Biochemist: The target is an Acinetobacter acylphosphatase: MQQGFYLTVMGKVQGVGYRRWFAKQAQAKGLTGYVKNLANGEVEAVIYGERCAVQEMLDQSLVGPSRAEVTYLHYRSYDQTDDQGFSIVR

The starting nanobody, numbered sequentially, is: QVQLQESGGGLVQAGGSLRLSCAASGRTSSLRAMGWFRQAPGKEREFVAAIDLSDGSTKYVDSVKGRFTISRDNSKNTVYLEMNSLKPEDTAVYYCGAILKLQEISTDPNYYAYWGQGTQVTVSS

Predicted starting complex, target first:
Amino acid sequence: MQQGFYLTVMGKVQGVGYRRWFAKQAQAKGLTGYVKNLANGEVEAVIYGERCAVQEMLDQSLVGPSRAEVTYLHYRSYDQTDDQGFSIVR
Amino acid sequence: QVQLQESGGGLVQAGGSLRLSCAASGRTSSLRAMGWFRQAPGKEREFVAAIDLSDGSTKYVDSVKGRFTISRDNSKNTVYLEMNSLKPEDTAVYYCGAILKLQEISTDPNYYAYWGQGTQVTVSS
């Protein structure tokens, strides 16, 4: 069963290896989508794939890599169409 | 991961009562809130009630206020929906959903990360 989420991550989440960590986790889980730093200091991501893998990625996003401090995680269901893998977007 | 399992649905006469249960298992410490939605055939999934697992605060859709009560038993990782004064328009599949920590509690089903398989409630006149 497939599932997708759009999410924004707030807190100490830029300049701490969050995007690289996120992409590595998402790729290892076979998810498609992207992760991107926003100008306002937040991190934006789309994840899509098998339901259990997507849910695990969301759970992990609450914590992030050791240098990150996540204070807020906004997510909502998202229909994914065409991403072929998982990438870091500039 | 979190698994949600609903139970307690069935057939009941108008004016009757049912109690739904939703048991959460797995990594339940990551959950902020649990809630109930319902879906009648051909309709979108509608918010019914939610409860914050930390402080017990609740939210209801107006059409069920005074008739339905959501409650929790944190020791069993279970939430309940006590449905009284049931009407035929309450007929639907009732779904349990869950929201992760750090997300705001919402009436929008798109904000729920986990869902159960649903339990049928049928209210006959």

Structural biologist: Every structure and binding outcome here is computed, not measured.

Biochemist: Is predicted binding lower or higher after L100R and L102D in CDR3?

Structural biologist: Lower. Arg100 gains a salt bridge to target Asp59 but loses Leu100's packing on Leu62, and binder Tyr114 loses its hydrogen bond to Asp59. Leu102 covers target Leu62, Val70, Thr71 and Tyr72 and pairs backbones with Leu73, whereas aspartate only grazes that surface. Charge probably suits this largely hydrophobic patch poorly.

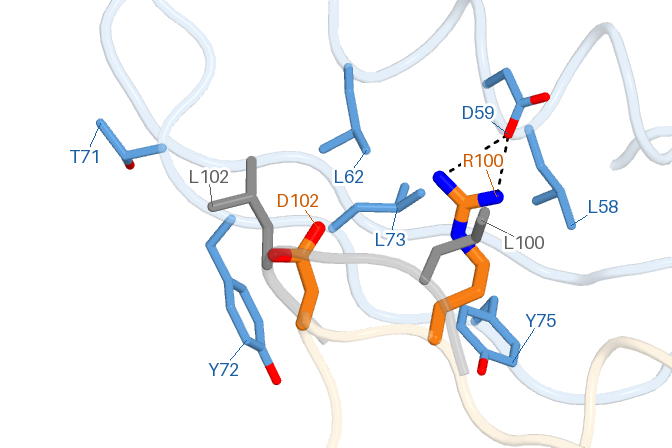
L100R and L102D near target Asp59, Leu62 and Tyr72, with old side chains gray, new ones orange and target residues blue. These views use one predicted model apiece and draw its polar contacts as dashes; the text goes by what most predictions agree on, which may be fewer bonds.

Biochemist: Does the K101M, N110W variant outperform the parent?

Structural biologist: No, it is predicted to underperform. Residue 101 hardly reaches target Leu62 either way. Trp110 keeps the backbone pairing with target Ser77 and shifts its packing from Ser77 to Arg76. These contacts don't explain the decline.

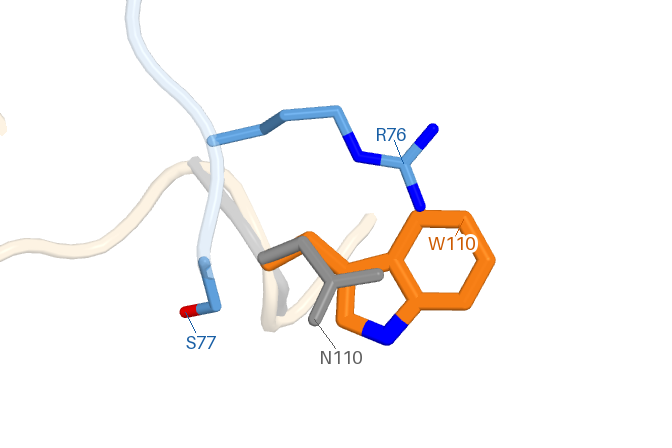
N110W beside target Arg76 and Ser77.

Biochemist: Would S30F in CDR1, with Q103F and Y111N, help or hurt?

Structural biologist: Hurt badly, the prediction says, leaving no reliable complex. In the parent, Gln103 and Tyr111 hydrogen-bond to target Tyr75 and rest on His74 and Arg76 respectively, while Ser30 is peripheral. Disturbing two contacts along that strand may be the cost.

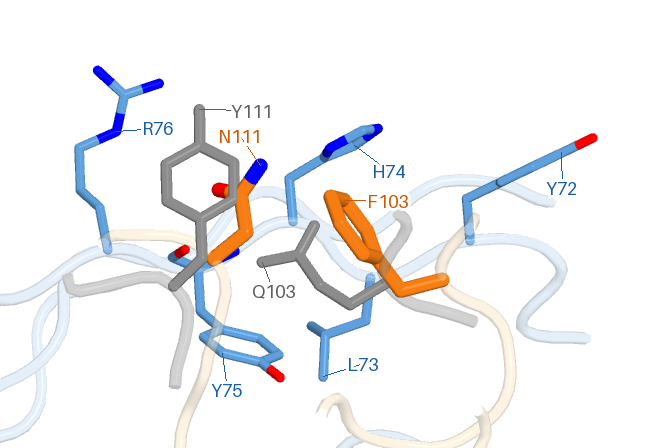
Q103F and Y111N near target His74, Tyr75 and Arg76.

Biochemist: Does the L100M, K101H, E104L variant lose affinity?

Structural biologist: Yes, the predicted loss is large, and its placement is uncertain. Leu100 normally nestles against target Leu58, Leu62 and Tyr75, and Glu104 against Tyr72. Flexible methionine may fit less snugly, but the mutations can't be separated.

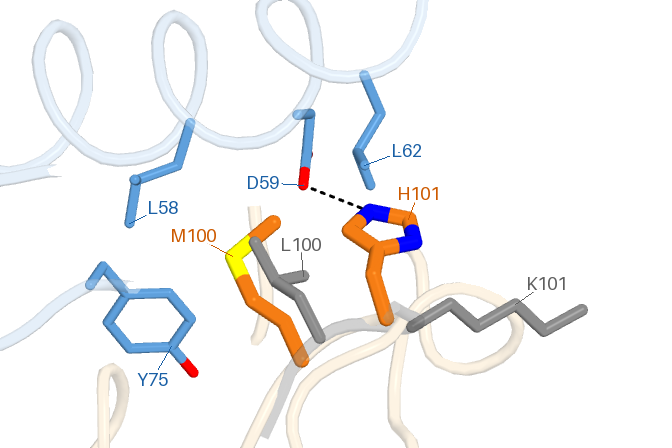
L100M and K101H near target Leu58, Leu62 and Tyr75.

Biochemist: Is the binder improved by L102P, Q103F and Y111R?

Structural biologist: It appears not; modelled binding worsens sharply, without a trustworthy structure. Proline has no amide hydrogen, which could disrupt residue 102's backbone pairing with target Leu73. Arg111 would also bring positive charge near target Arg76.

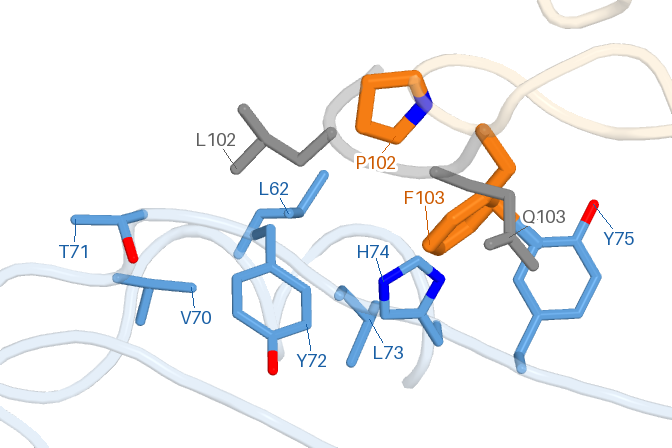
Q103F and L102P near target Leu73, His74 and Tyr75.

Biochemist: Is the interaction likely to be reinforced by A113V and Y114K?

Structural biologist: No, it is predicted to be severely undermined, with no dependable docking. Ala113 sits against target Tyr75 and bonds to Gln55 through its backbone. Tyr114 lies on Gln55 and hydrogen-bonds to Asp59. Valine may crowd the first site, and lysine lacks a ring for the second.

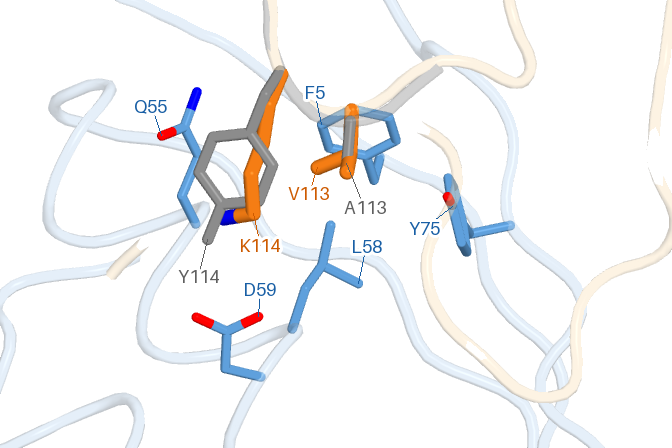
A113V and Y114K near target Gln55, Asp59 and Tyr75.

Biochemist: Where does binding go with L100V, N110Y and Y111H?

Structural biologist: Far lower in the prediction, and the arrangement is unresolved. Shorter valine may fail to span target Leu58, Leu62 and Tyr75 as leucine does, though the residues facing Arg76 and Ser77 change too.

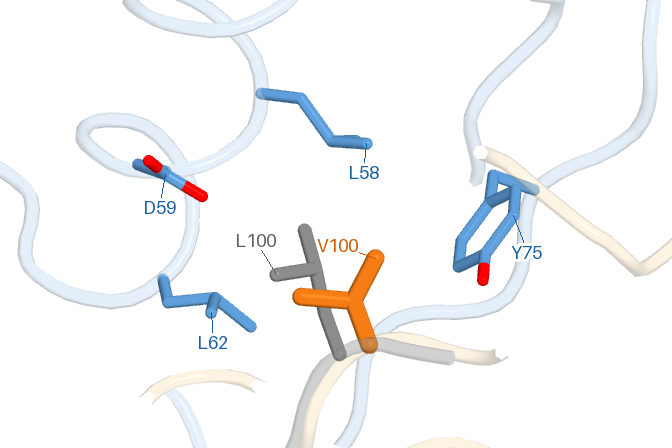
L100V near target Leu58, Leu62 and Tyr75.

Biochemist: Does S30I, L102W, Y114L beat the parent?

Structural biologist: No, it is computed to fall far behind, with no convincing fit. Tryptophan may be too bulky for Leu102's place between target Leu62 and Tyr72, and Leu114 cannot supply tyrosine's hydrogen bond to Asp59.

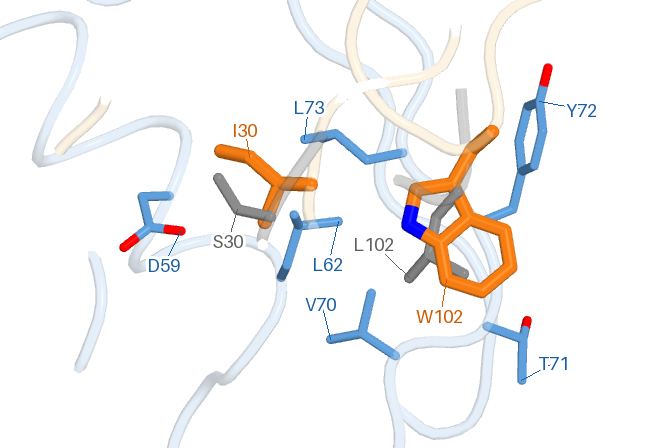
L102W and S30I near target Asp59, Leu62 and Tyr72.

Biochemist: Would Y111G and Y112M help or hurt?

Structural biologist: They are predicted to hurt. Gly111 loses tyrosine's packing on target Arg76 and its backbone bond to Tyr75, while binder Gln103 switches from Tyr75's backbone to its side chain. Residue 112 stays marginal, so losing the ring at 111 seems the likelier cause.

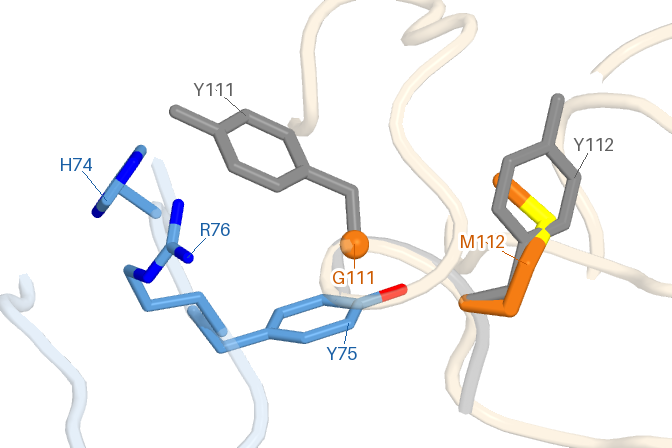
Y111G and Y112M near target His74, Tyr75 and Arg76.

Biochemist: Do L102P and Q103F, without other changes, cost affinity?

Structural biologist: Yes, heavily, by prediction, and no credible complex emerges. So this pair is damaging even with Tyr111 intact. It threatens both the backbone pairing with target Leu73 and glutamine's hydrogen bond to Tyr75.

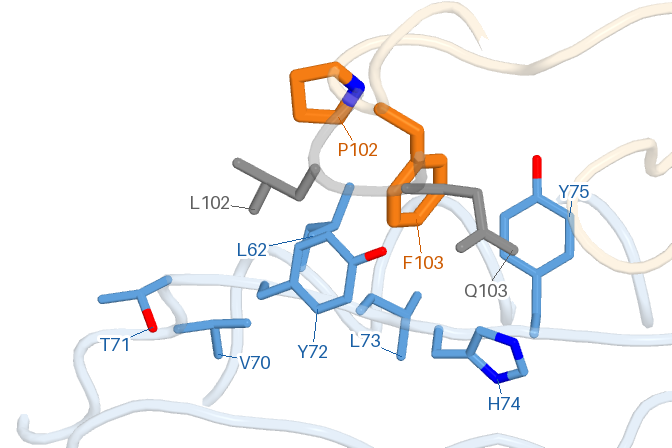
Q103F and L102P near target Tyr72, Leu73 and Tyr75.

Biochemist: Is the binder improved by L100F, Y111K and Y112L?

Structural biologist: Apparently not; predicted binding drops steeply, and the binder can't be placed reliably. Phenylalanine may overfill Leu100's site beside target Leu58 and Tyr75, while Lys111 replaces the ring on Arg76 with a like charge.

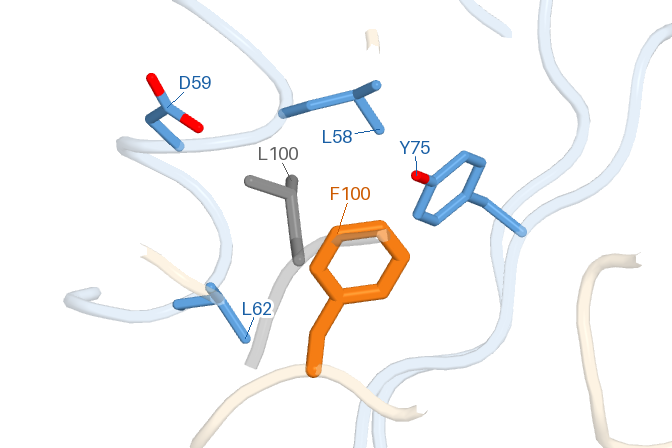
L100F near target Leu58, Leu62 and Tyr75.

Biochemist: Are R27H in CDR1 and N110G likely to reinforce the interaction?

Structural biologist: Yes, it is predicted to be reinforced, and this variant becomes the parent. Gly110 gives up packing on target Ser77 but keeps the backbone pairing. His27, like arginine, only brushes target Asp59, while binder Ser30 gains a hydrogen bond to it. That bond may contribute, but neither mutation can be credited alone.

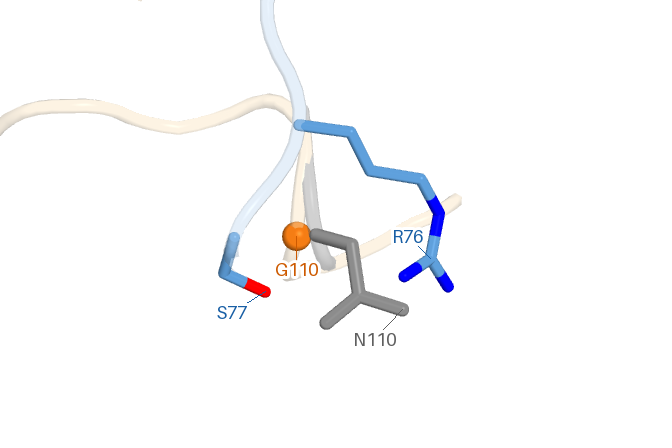
N110G beside target Arg76 and Ser77.

Biochemist: Is binding lower or higher after Q103M, G110H and Y111H?

Structural biologist: Higher, as modelled, so all three carry forward. Met103 trades a hydrogen bond to target Tyr75 for packing across His74 and Tyr75. His110 adds packing on Arg76 and Ser77, His111 retains tyrosine's contacts, and binder Glu104 gains a hydrogen bond to Tyr72. Fuller coverage of the strand plausibly helps. Y111H also appeared with L100V and N110Y, so that loss needn't be its doing.

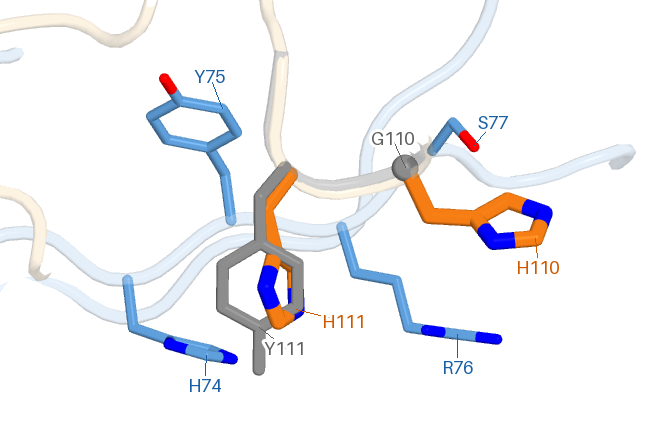
G110H and Y111H near target His74, Arg76 and Ser77.

Biochemist: Does I99L, L102S, A113P outperform this parent?

Structural biologist: No, it is predicted to do far worse, with no settled orientation. Ile99 scarcely meets the target, but small, polar serine would give up much of Leu102's packing on target Leu62, Val70 and Tyr72. Proline also alters the residue against Tyr75.

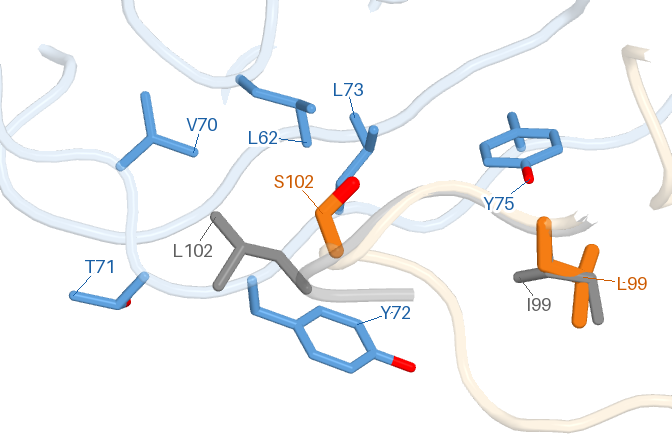
L102S and I99L laid onto the parent's pose, near target Leu62, Tyr72 and Tyr75.

Biochemist: Would S30G, A113N and Y114F help or hurt?

Structural biologist: Hurt greatly, in a prediction that yields no reliable structure. Ser30 and Tyr114 both lose the hydroxyls that can hydrogen-bond to target Asp59, and Asn113 puts a larger, polar group against Tyr75. Either effect could matter.

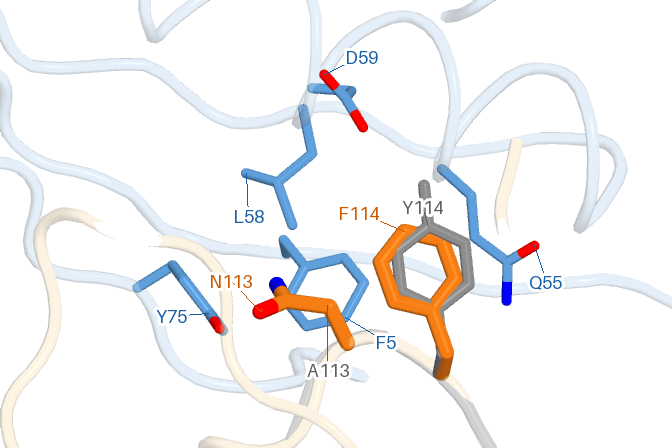
A113N and Y114F laid onto the parent's pose, near target Gln55, Asp59 and Tyr75.

Biochemist: Does the S30T, A113P variant lose affinity?

Structural biologist: Yes, predicted affinity falls. Pro113 keeps alanine's contacts and adds packing on target Phe5 and Leu58 and a backbone bond to Gln3. Thr30, however, leans on target Leu62 instead of hydrogen-bonding to Asp59. The added contacts may not repay that lost bond.

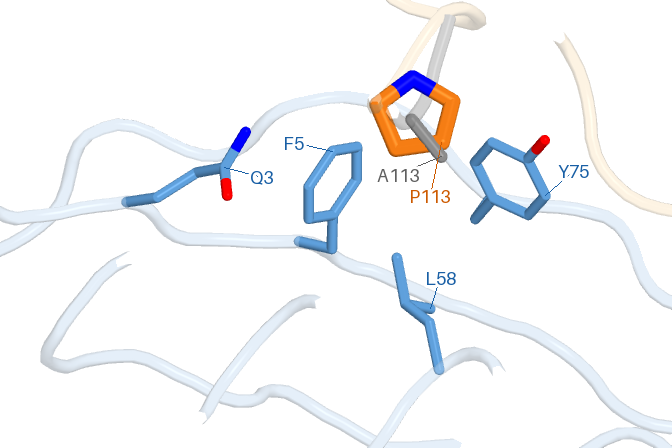
A113P near target Gln3, Phe5, Leu58 and Tyr75.

Biochemist: Is the binder improved by E104Y and H111I?

Structural biologist: It appears not; computed binding is much worse. Tyr104 leaves target Tyr72 to pack on and hydrogen-bond with His74. Ile111 keeps the backbone bond to Tyr75 but loses histidine's packing on His74 and Arg76, suggesting a flat ring suits that surface better.

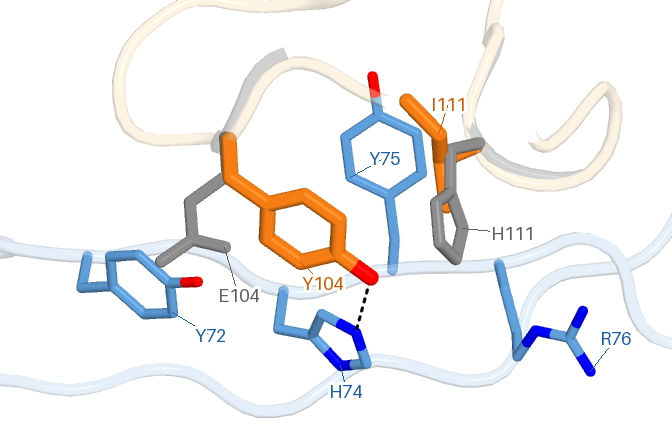
H111I and E104Y near target Tyr72, His74 and Arg76.

Biochemist: Are L100Y and E104F likely to reinforce the interaction?

Structural biologist: No, they are expected to undermine it greatly. Tyr100 reaches the backbone of target Gln55 but loses Leu62, and Phe104 abandons Tyr72 for His74. Binder residues 110 and 113 gain contacts, yet Ser30 and Tyr114 both lose their bonds to target Asp59, perhaps displaced by the larger residue at 100.

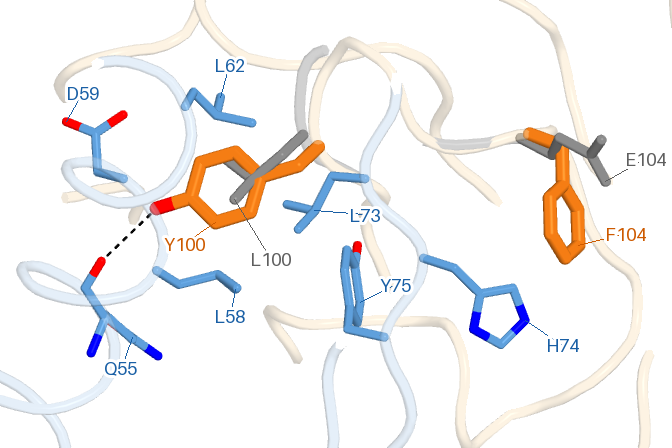
L100Y and E104F near target Gln55, Asp59, Leu62 and His74.

Biochemist: Is binding lower or higher after I99V, L100I and M103I?

Structural biologist: Much lower in the prediction, with the complex poorly defined. All three stay hydrophobic, so shape may matter. Isoleucine branches close to the backbone and may not reproduce Leu100's fit against target Leu58 and Leu62, or Met103's reach across His74 and Tyr75.

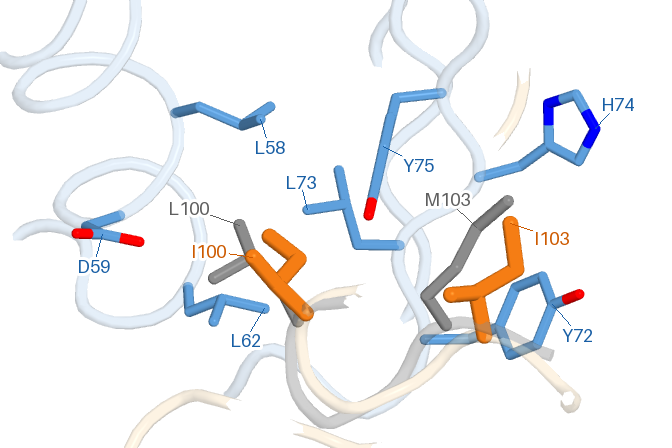
L100I and M103I near target Leu58, Leu62, His74 and Tyr75.

Biochemist: Which design is best overall?

Structural biologist: The one carrying R27H, Q103M, N110H and Y111H, predicted to bind far better than the start, with a confidently modelled interface: QVQLQESGGGLVQAGGSLRLSCAASGHTSSLRAMGWFRQAPGKEREFVAAIDLSDGSTKYVDSVKGRFTISRDNSKNTVYLEMNSLKPEDTAVYYCGAILKLMEISTDPHHYAYWGQGTQVTVSS

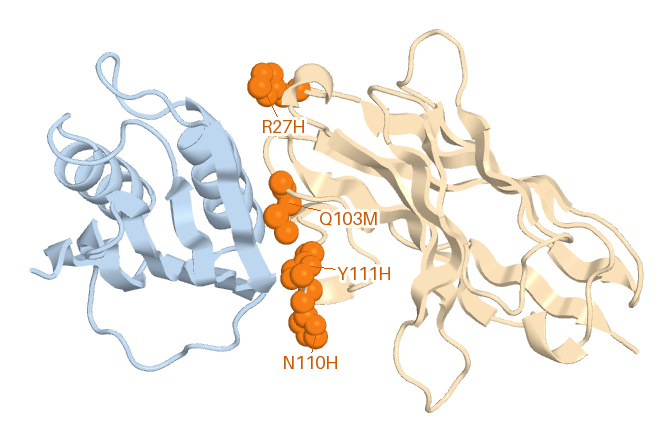
The final complex, target pale blue and binder pale orange, with side chains that differ from the start as orange spheres.

Biochemist: What does this target want from a binder?

Structural biologist: The predictions favor a CDR3 that follows the target's strand, making backbone bonds to Leu73, Tyr75 and Ser77, with leucines at binder positions 100 and 102 covering the patch around Leu58, Leu62 and Val70. Along the strand, they favor Glu104 on target Tyr72, Met103 across His74 and Tyr75, and compact rings at 110 and 111 around Arg76, which also forms a salt bridge with binder Asp108. On the helix, they favor small Ala113 by target Gln55, and hydrogen bonds to Asp59 from binder His27, Ser30 and Tyr114.

They disfavor replacing either leucine, putting aromatics at 104, removing the ring at 111, or sacrificing the bonds to Asp59. Because mutations always come in groups here, each single-position preference remains an inference.